# Nanobody substitutions against a bacterial FMN-binding protein

The target is a bacterial pyridoxamine 5'-phosphate oxidase-related, FMN-binding protein.

Target sequence: MNEVFSILQQNPVVGFATVDEHGNPQARAFQVMLIEDGKIYFCTGSGKCVYQQIQTHPYVAFTVTSPQYVSVRVEGTTQFVDDLALKERILEKNPTVKAIYQSADNPVFKIFYLEHGKAEIFDLSTLPPKRQNFTF

Starting nanobody, numbered sequentially rather than by an antibody scheme: QVQLAETGGGLVQPGGARTLSCAASESSDNIVIMGWYRQAPGKPRELVAEITSGGSTKYGDSLKGRFTISRDNAANTVNLQMNNLAPEDTALYYCNAIREQDDVFRRYWGQGTQVTVSS

Predicted structure:
């Protein structure tokens, strides 16, 4: 998993997939906010459609491909977190996000991570290409 | 990509007034915050003022109520009215914008416009 975290830290804007209330796929850009204690944290606002989609269907997936053609894909079950100290650390690390939400106790500011799932690295930067699989 | 064009800098007498203006080139309506920062020689860049698309404002602590920010959402422009200028206000003033796309936020900077207050 450390190689997955390293790739995500260097390429934090990912394509993030959810399922809507009709069972249809939805996707948009998300940013990795923090990787701490083996958890990959994201944030969102409670008024956004994606927040409702995750609440209704918590199994999600995301992917990123680096400029060197190293791809990460991750899928798993989301877990929202209300830990104020953790939310403060996320805002301090992300000053632009802090400008939006202003404080960690803002009721619209929501953070989550994937608690269980699978990850894959597909590395086309080498010959032969490498594939690695992880569970967490 | 958002480009920011500042105008209104220049030389000002102490006690004078000046209006800075900034226009964003992005046609998107996802610019959620616009504002101004400044940097005096040998000092860190500091917040002057920022304004949300909804009209909420925030000012830097050092301004003593002398500055007013306003925004035209339709034109994607932000203005900073500066009154009672003092030599301590001499700085390079940077326009700033934050664009939101889904849950990705990106900050953009102008090249800066110089305001010089001289006796």
């Amino acid at each position: 998993m450390n190689e997955v975290f390293s790739i995500l830290q260097q390429n934090p804007v990912v394509g993030f997939a959810t399922v809507d209330e009709h069972g249809n796929p939805q996707a948009r850009a998300f940013q990795v906010m923090l990787i701490e204690d083996g958890k990959i944290y994201f944030c969102t606002g409670s008024g956004k459609c994606v927040y409702q989609q995750i609440q209704t269907h918590p199994y999600v997936a995301f992917t990123v491909t680096s400029p060197q053609y190293v791809s990460v894909r991750v899928e798993g079950t989301t877990q929202f977190v209300d830990d104020l100290a953790l939310k403060e650390r996320i805002l301090e690390k992300n000053p632009t996000v802090k400008a939006i939400y202003q404080s960690a106790d803002n009721p619209v500011f929501k953070i989550f991570y994937l608690e269980h799932g699978k990850a894959e690295i597909f590395d086309l930067s080498t010959l032969p290409p490498k594939r690695q699989n992880f569970t967490f | 990509q958002v480009q920011l064009a500042e105008t209104g800098g220049g030389l000002v007498q102490p006690g004078g007034a000046r209006t800075l203006s900034c226009a964003a080139s992005e046609s998107s309506d996802n610019i959620v915050i616009m504002g101004w920062y400044r940097q005096a020689p040998g000092k860190p860049r500091e917040l002057v003022a920022e304004i949300t698309s909804g009209g909420s404002t925030k000012y830097g602590d050092s301004l003593k109520g002398r500055f007013t920010i306003s925004r035209d959402n339709a034109a994607n422009t932000v203005n900073l009215q500066m009154n009672n200028l003092a030599p301590e206000d001499t700085a390079l003033y940077y326009c700033n914008a934050i664009r939101e796309q889904d849950d990705v936020f990106r900050r953009y900077w102008g090249q800066g416009t110089q305001v010089t207050v001289s006796s």

All structures and binding effects here are computed predictions that only experiments could confirm.

## Glu100Arg and Asp103Thr

What happens when the starting nanobody receives Glu100Arg and Asp103Thr, both in CDR3?

Result: The modelled interface deteriorates sharply, and the variant has no reliable pose. In the parent (the best design so far, here the starting one), both acids form salt bridges with target Lys48. Asp103 also lies against target Phe30 and hydrogen-bonds to Thr44. Removing both negative charges and adding a positive one probably suits the lysine poorly, though the substitutions cannot be judged separately.

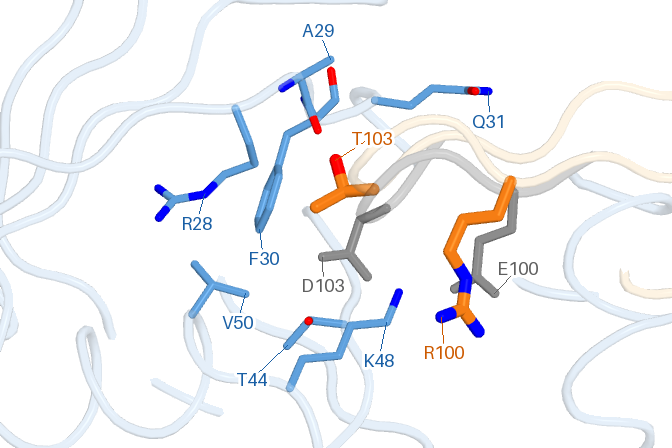
Glu100Arg and Asp103Thr are laid onto the parent's pose near target Phe30, Thr44 and Lys48, with old side chains gray, new ones orange and target residues blue. In every panel, a dashed line is a polar contact in that particular model; a bond that most other predictions lack is treated as absent in the text.

## Asp103Ala and Phe105Leu

How does CDR3 respond to Asp103Ala together with Phe105Leu?

Result: The pair is predicted to diminish binding greatly, leaving the nanobody's placement uncertain. Alanine cannot reproduce the salt bridge or side-chain hydrogen bond of Asp103. Leucine replaces an aromatic ring that rests on Val97 and Ile100 in a target helix. Either change could contribute, and the parent is kept.

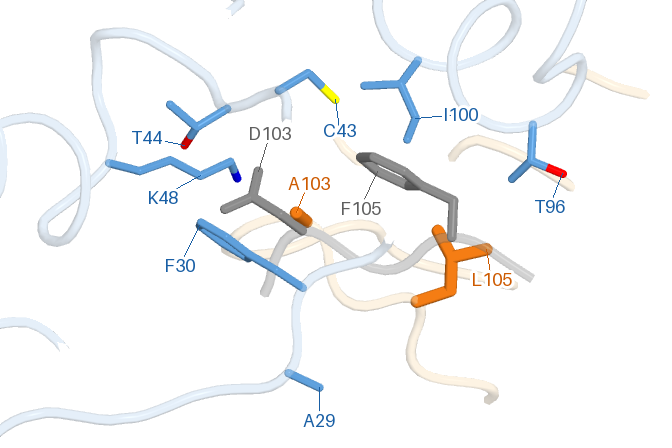
Asp103Ala and Phe105Leu are shown with target Phe30, Thr44, Lys48 and Ile100.

## Glu100Gln

What does Glu100Gln, which keeps the side chain's shape but removes its charge, do?

Result: The modelled interface deteriorates, so Glu100 stays. Glutamine packs against target Ile100 but gives up the salt bridge to target Lys48. Elsewhere, binder Ile98 reaches target Ile100, and binder Asp103 and Phe105 gain backbone hydrogen bonds with target Gln31. These additions apparently cannot make up for the lost charge pair.

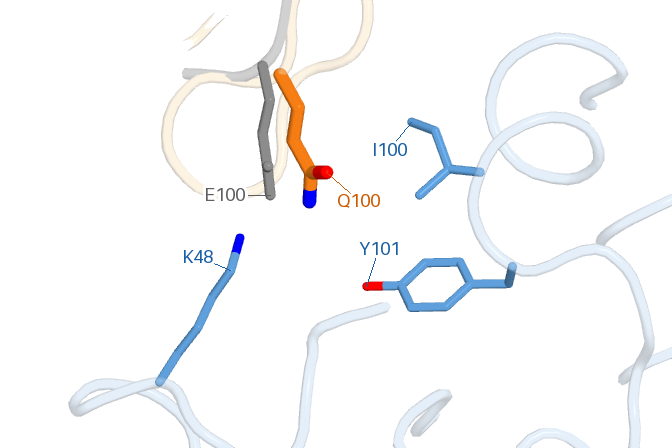
Glu100Gln is shown with target Lys48, Ile100 and Tyr101.

## Glu100Ile

How does a hydrophobic residue fare at the same position, with Glu100Ile?

Result: Predicted binding is severely diminished, no dependable pose emerges, and the parent stands. Like glutamine, isoleucine cannot form a salt bridge with target Lys48, but it also lacks a polar tip and branches close to the backbone. Those differences may explain the larger setback.

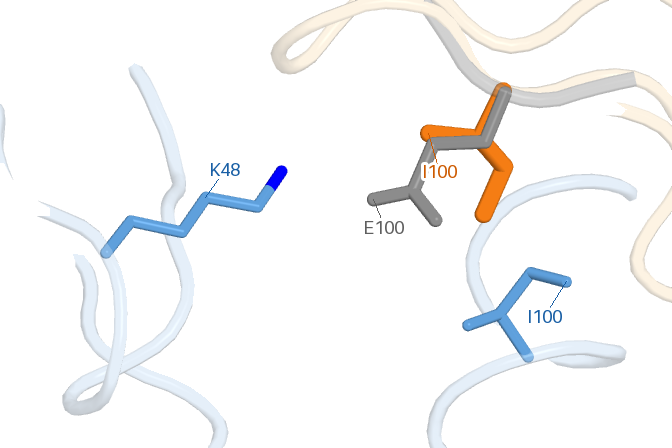
Glu100Ile is shown with target Lys48 and Ile100.

## Asp103Pro and Val104Lys

What follows from the adjacent CDR3 substitutions Asp103Pro and Val104Lys?

Result: The modelled interface deteriorates badly, with no trustworthy pose, and neither substitution is kept. Proline removes the acid that engages target Thr44 and Lys48, and it restricts the backbone. Lysine puts a charge where valine sits against Val13, Ala29 and Phe30, a nonpolar patch on the target's strands. Both are plausible causes.

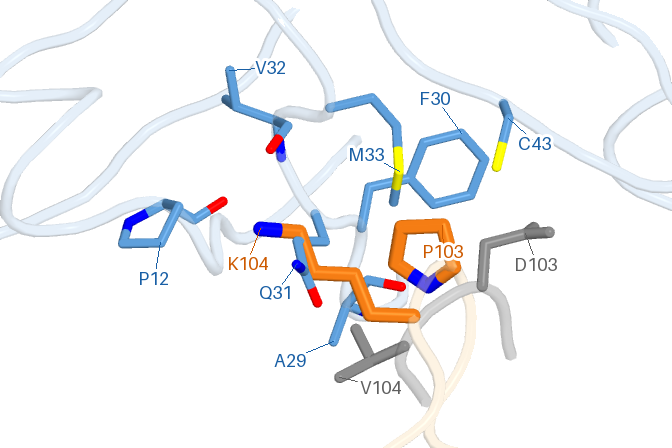
Asp103Pro and Val104Lys are laid onto the parent's pose near target Ala29, Phe30 and Gln31.

## Arg99Ile and Phe105Tyr

What is the effect of combining Arg99Ile and Phe105Tyr in CDR3?

Result: The modelled interface improves, and this variant becomes the parent. Tyr105 keeps phenylalanine's contacts with target Val97 and Ile100, extends to Met33 and Cys43, and makes a backbone hydrogen bond with Gln31. Binder Asp103 also bonds backbone to backbone with target Gln31, while binder Ile98 and Glu100 now touch target Ile100.

Neither arginine nor isoleucine at binder position 99 holds a lasting target contact. Tyrosine's reach from the helix to the strands is an attractive explanation, but an indirect effect of Ile99 cannot be excluded.

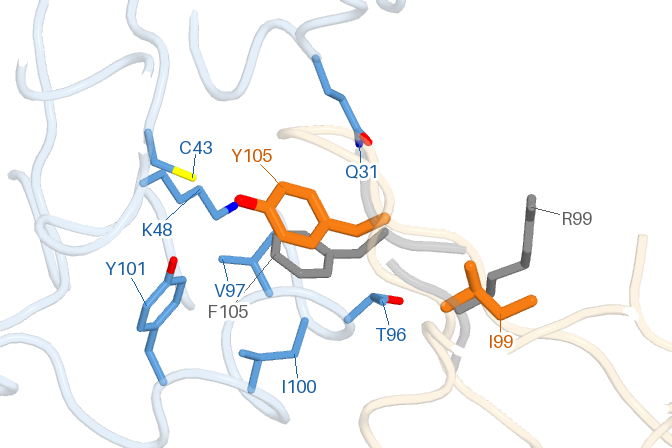
Phe105Tyr and Arg99Ile are shown with target Gln31, Cys43, Val97 and Ile100.

## Asp103Gly

What happens when Asp103Gly removes this CDR3 side chain altogether?

Result: This single substitution is predicted to diminish binding greatly, and the parent is retained. Glycine preserves the backbone hydrogen bonds with target Ala29 and Gln31, but loses the packing on Phe30, the hydrogen bond to Thr44 and the salt bridge to Lys48. Binder Asp102 also loses its backbone hydrogen bond to that lysine, while Tyr105 picks up target Thr96.

Backbone pairing alone therefore seems insufficient. The aspartate side chain appears to anchor the loop, and glycine's flexibility may add to the cost.

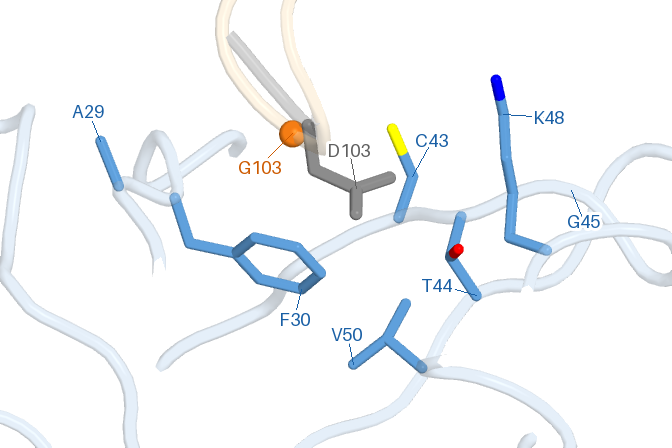
Asp103Gly is shown with target Ala29, Phe30, Thr44 and Lys48.

## Ile33Val

What does shortening a CDR1 side chain by one carbon, with Ile33Val, do?

Result: Ile33Val is predicted to boost binding and is carried forward. Valine rests on Ala99 and Ile100 of the target helix, just as isoleucine does. Binder Glu100 loses contact with target Ile100, and binder Lys58 comes near target Lys98, a pairing of like charges. These shifts do not explain the gain, though the smaller side chain may fit the helix more comfortably.

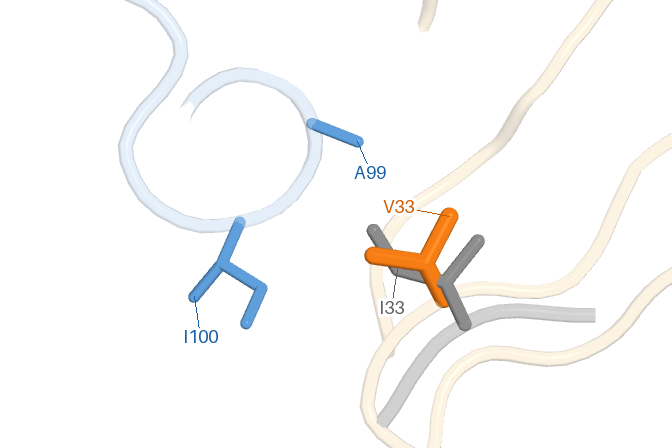
Ile33Val is shown with target Ala99 and Ile100.

## Gln101Arg

How does the design respond to Gln101Arg in CDR3?

Result: The modelled interface deteriorates, and Gln101 remains. Neither residue makes a persistent target contact, so the contacts offer no explanation. A positive charge among the loop's acids might alter its shape or weaken its attraction to target Lys48.

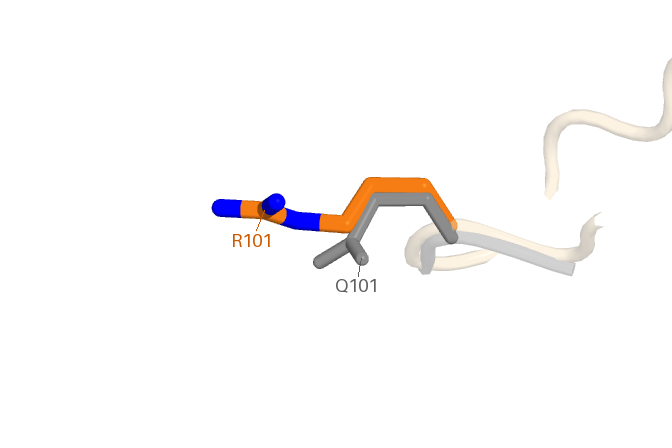
Gln101Arg is shown with no target residue close enough to be drawn.

## Tyr105Val

What comes of exchanging an aromatic ring for a small hydrophobic side chain, with Tyr105Val?

Result: Valine is predicted to diminish binding, so the parent keeps tyrosine. Val105 retains the backbone hydrogen bond with target Gln31 and the contact with Ile100, and adds Thr96, but no longer reaches Met33, Cys43 or Val97. Binder Val104 gains a contact with target Gln31, while Asp103 loses its backbone bond to it. Valine seems too short to fill the space the ring occupies.

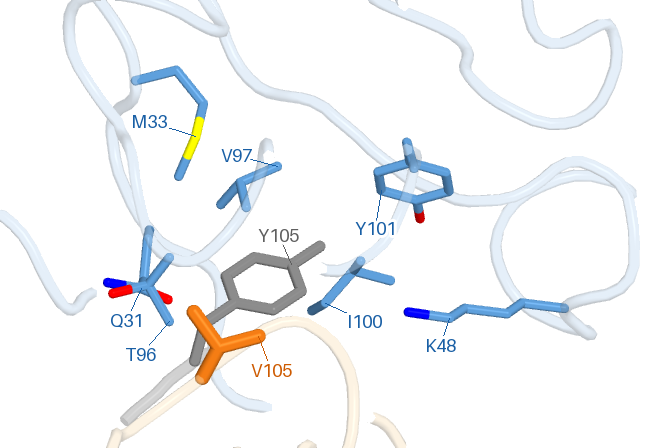
Tyr105Val is shown with target Gln31, Met33, Thr96, Val97 and Ile100.

## Tyr105Asp

What about an acid at that position, with Tyr105Asp?

Result: The modelled interface deteriorates drastically, the pose becomes unreliable, and the parent is unchanged. Tyrosine's neighbours on the target, Met33, Cys43, Val97 and Ile100, are largely nonpolar. Aspartate would both underfill this site and bring in a charge that is costly to bury, which may be why it fares worse than valine.

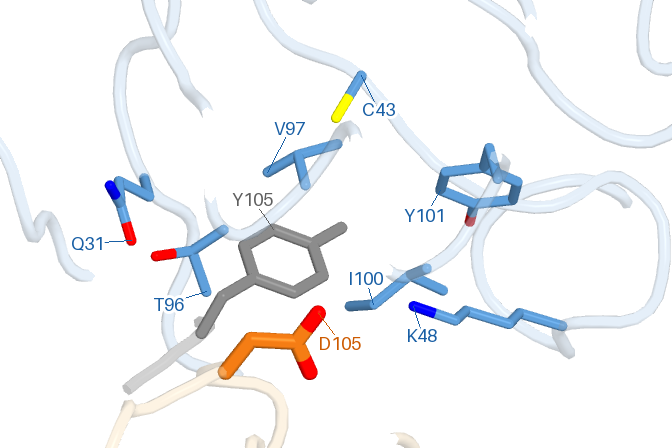
Tyr105Asp is laid onto the parent's pose near target Gln31, Cys43, Val97 and Ile100.

## Arg106Lys

What does Arg106Lys, a CDR3 substitution that conserves charge, do?

Result: Predicted binding is essentially unchanged, and the parent is kept. Arginine only grazes target Thr96, and lysine makes no consistent contact. The position appears peripheral enough to accept either basic residue.

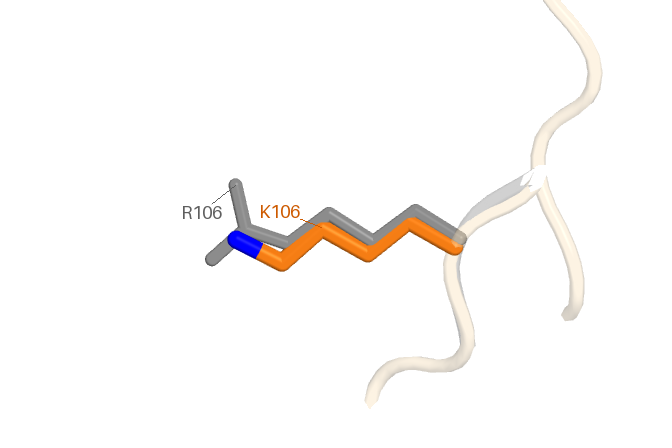
Arg106Lys is shown with no target residue near enough to appear.

## Val32Ala and Lys58Arg

How do Val32Ala in CDR1 and Lys58Arg in CDR2 perform together?

Result: The modelled interface holds about level, so the pair is not adopted. Ala32 keeps valine's contact with target Ile100. Arg58 now packs against target Lys98, with the like charges still close. Binder Ser56 gains a contact with target Gln102, and binder Glu100 again touches target Ile100. This could reflect two neutral substitutions or opposing effects.

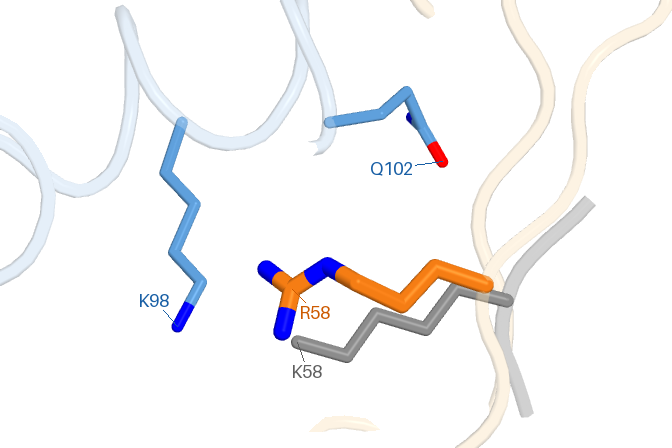
Lys58Arg is shown with target Lys98 and Gln102.

## Val32Ala

What does Val32Ala do on its own?

Result: The modelled interface improves, making this variant the parent. Alanine still touches target Ile100, and binder Glu100 regains its contact with that residue. As at neighbouring position 33, less bulk may let CDR1 settle better against the helix. The comparison with the previous variant suggests that Lys58Arg cancels the benefit, perhaps by pressing a positive charge against target Lys98.

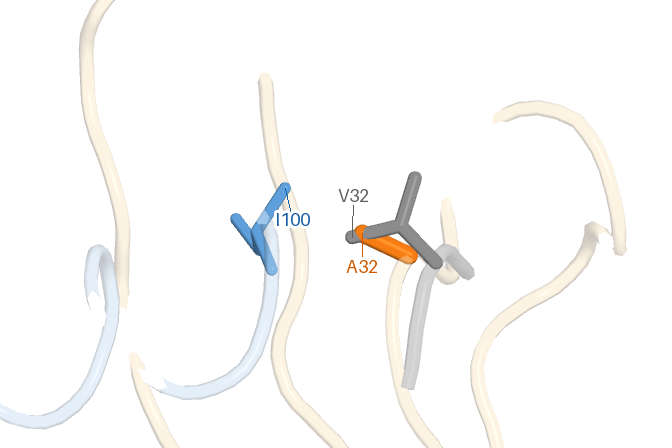
Val32Ala is shown with target Ile100.

## Asp103Leu and Tyr105Gln

What happens with Asp103Leu and Tyr105Gln together in CDR3?

Result: These substitutions are predicted to diminish binding severely, and no credible pose is found. Leucine cannot replace aspartate's polar bonds to target Thr44 and Lys48. Glutamine puts a polar amide where the ring meets target Met33, Cys43, Val97 and Ile100. Both positions have proved sensitive individually, so both may contribute, and the parent stays.

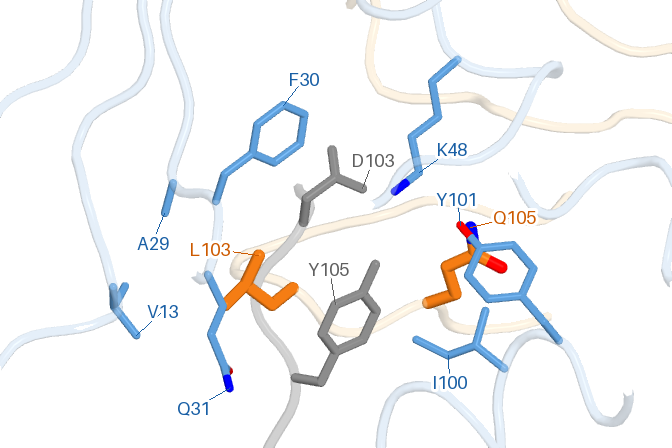
Asp103Leu and Tyr105Gln are shown with target Phe30, Gln31, Lys48 and Ile100.

## The final design

The best design carries Val32Ala, Ile33Val, Arg99Ile and Phe105Tyr. Its modelled interface is greatly improved over the start and is predicted with confidence.

Final sequence: QVQLAETGGGLVQPGGARTLSCAASESSDNIAVMGWYRQAPGKPRELVAEITSGGSTKYGDSLKGRFTISRDNAANTVNLQMNNLAPEDTALYYCNAIIEQDDVYRRYWGQGTQVTVSS

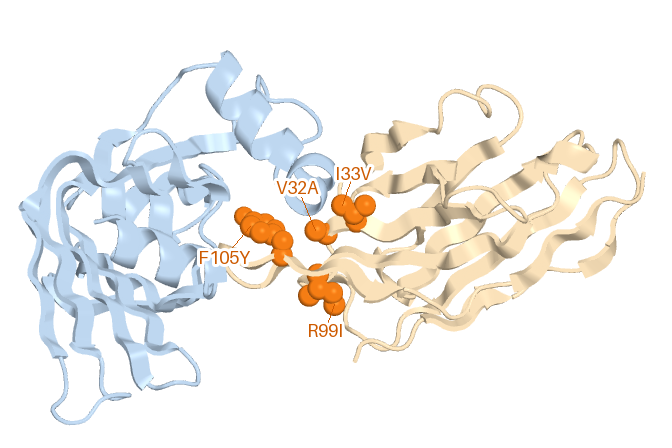
The final complex is shown with the target pale blue, the binder pale orange and side chains that differ from the start as orange spheres.

## What this target wants from a binder

The predictions favor acids at binder positions 100 and 103, both paired with target Lys48. Asp103 also engages target Phe30 and Thr44, while its backbone pairs with Ala29 and Gln31. Every variant that replaces either acid is predicted to diminish binding.

They also favor a large aromatic residue at binder position 105, where tyrosine spans target Met33, Cys43, Val97 and Ile100. Nearby, binder Val104 covers target Val13, Ala29 and Phe30, Asp102 contacts Arg28 and Lys48, and Ile98 rests on Thr96 and Ile100, though none of these three is varied alone. In CDR1, the small nonpolar Ala32 and Val33 suit the target helix better than their bulkier predecessors.

The models argue against losing the acids, putting a small or charged residue at binder position 105, and placing arginine at position 101 or, more tentatively, at position 58.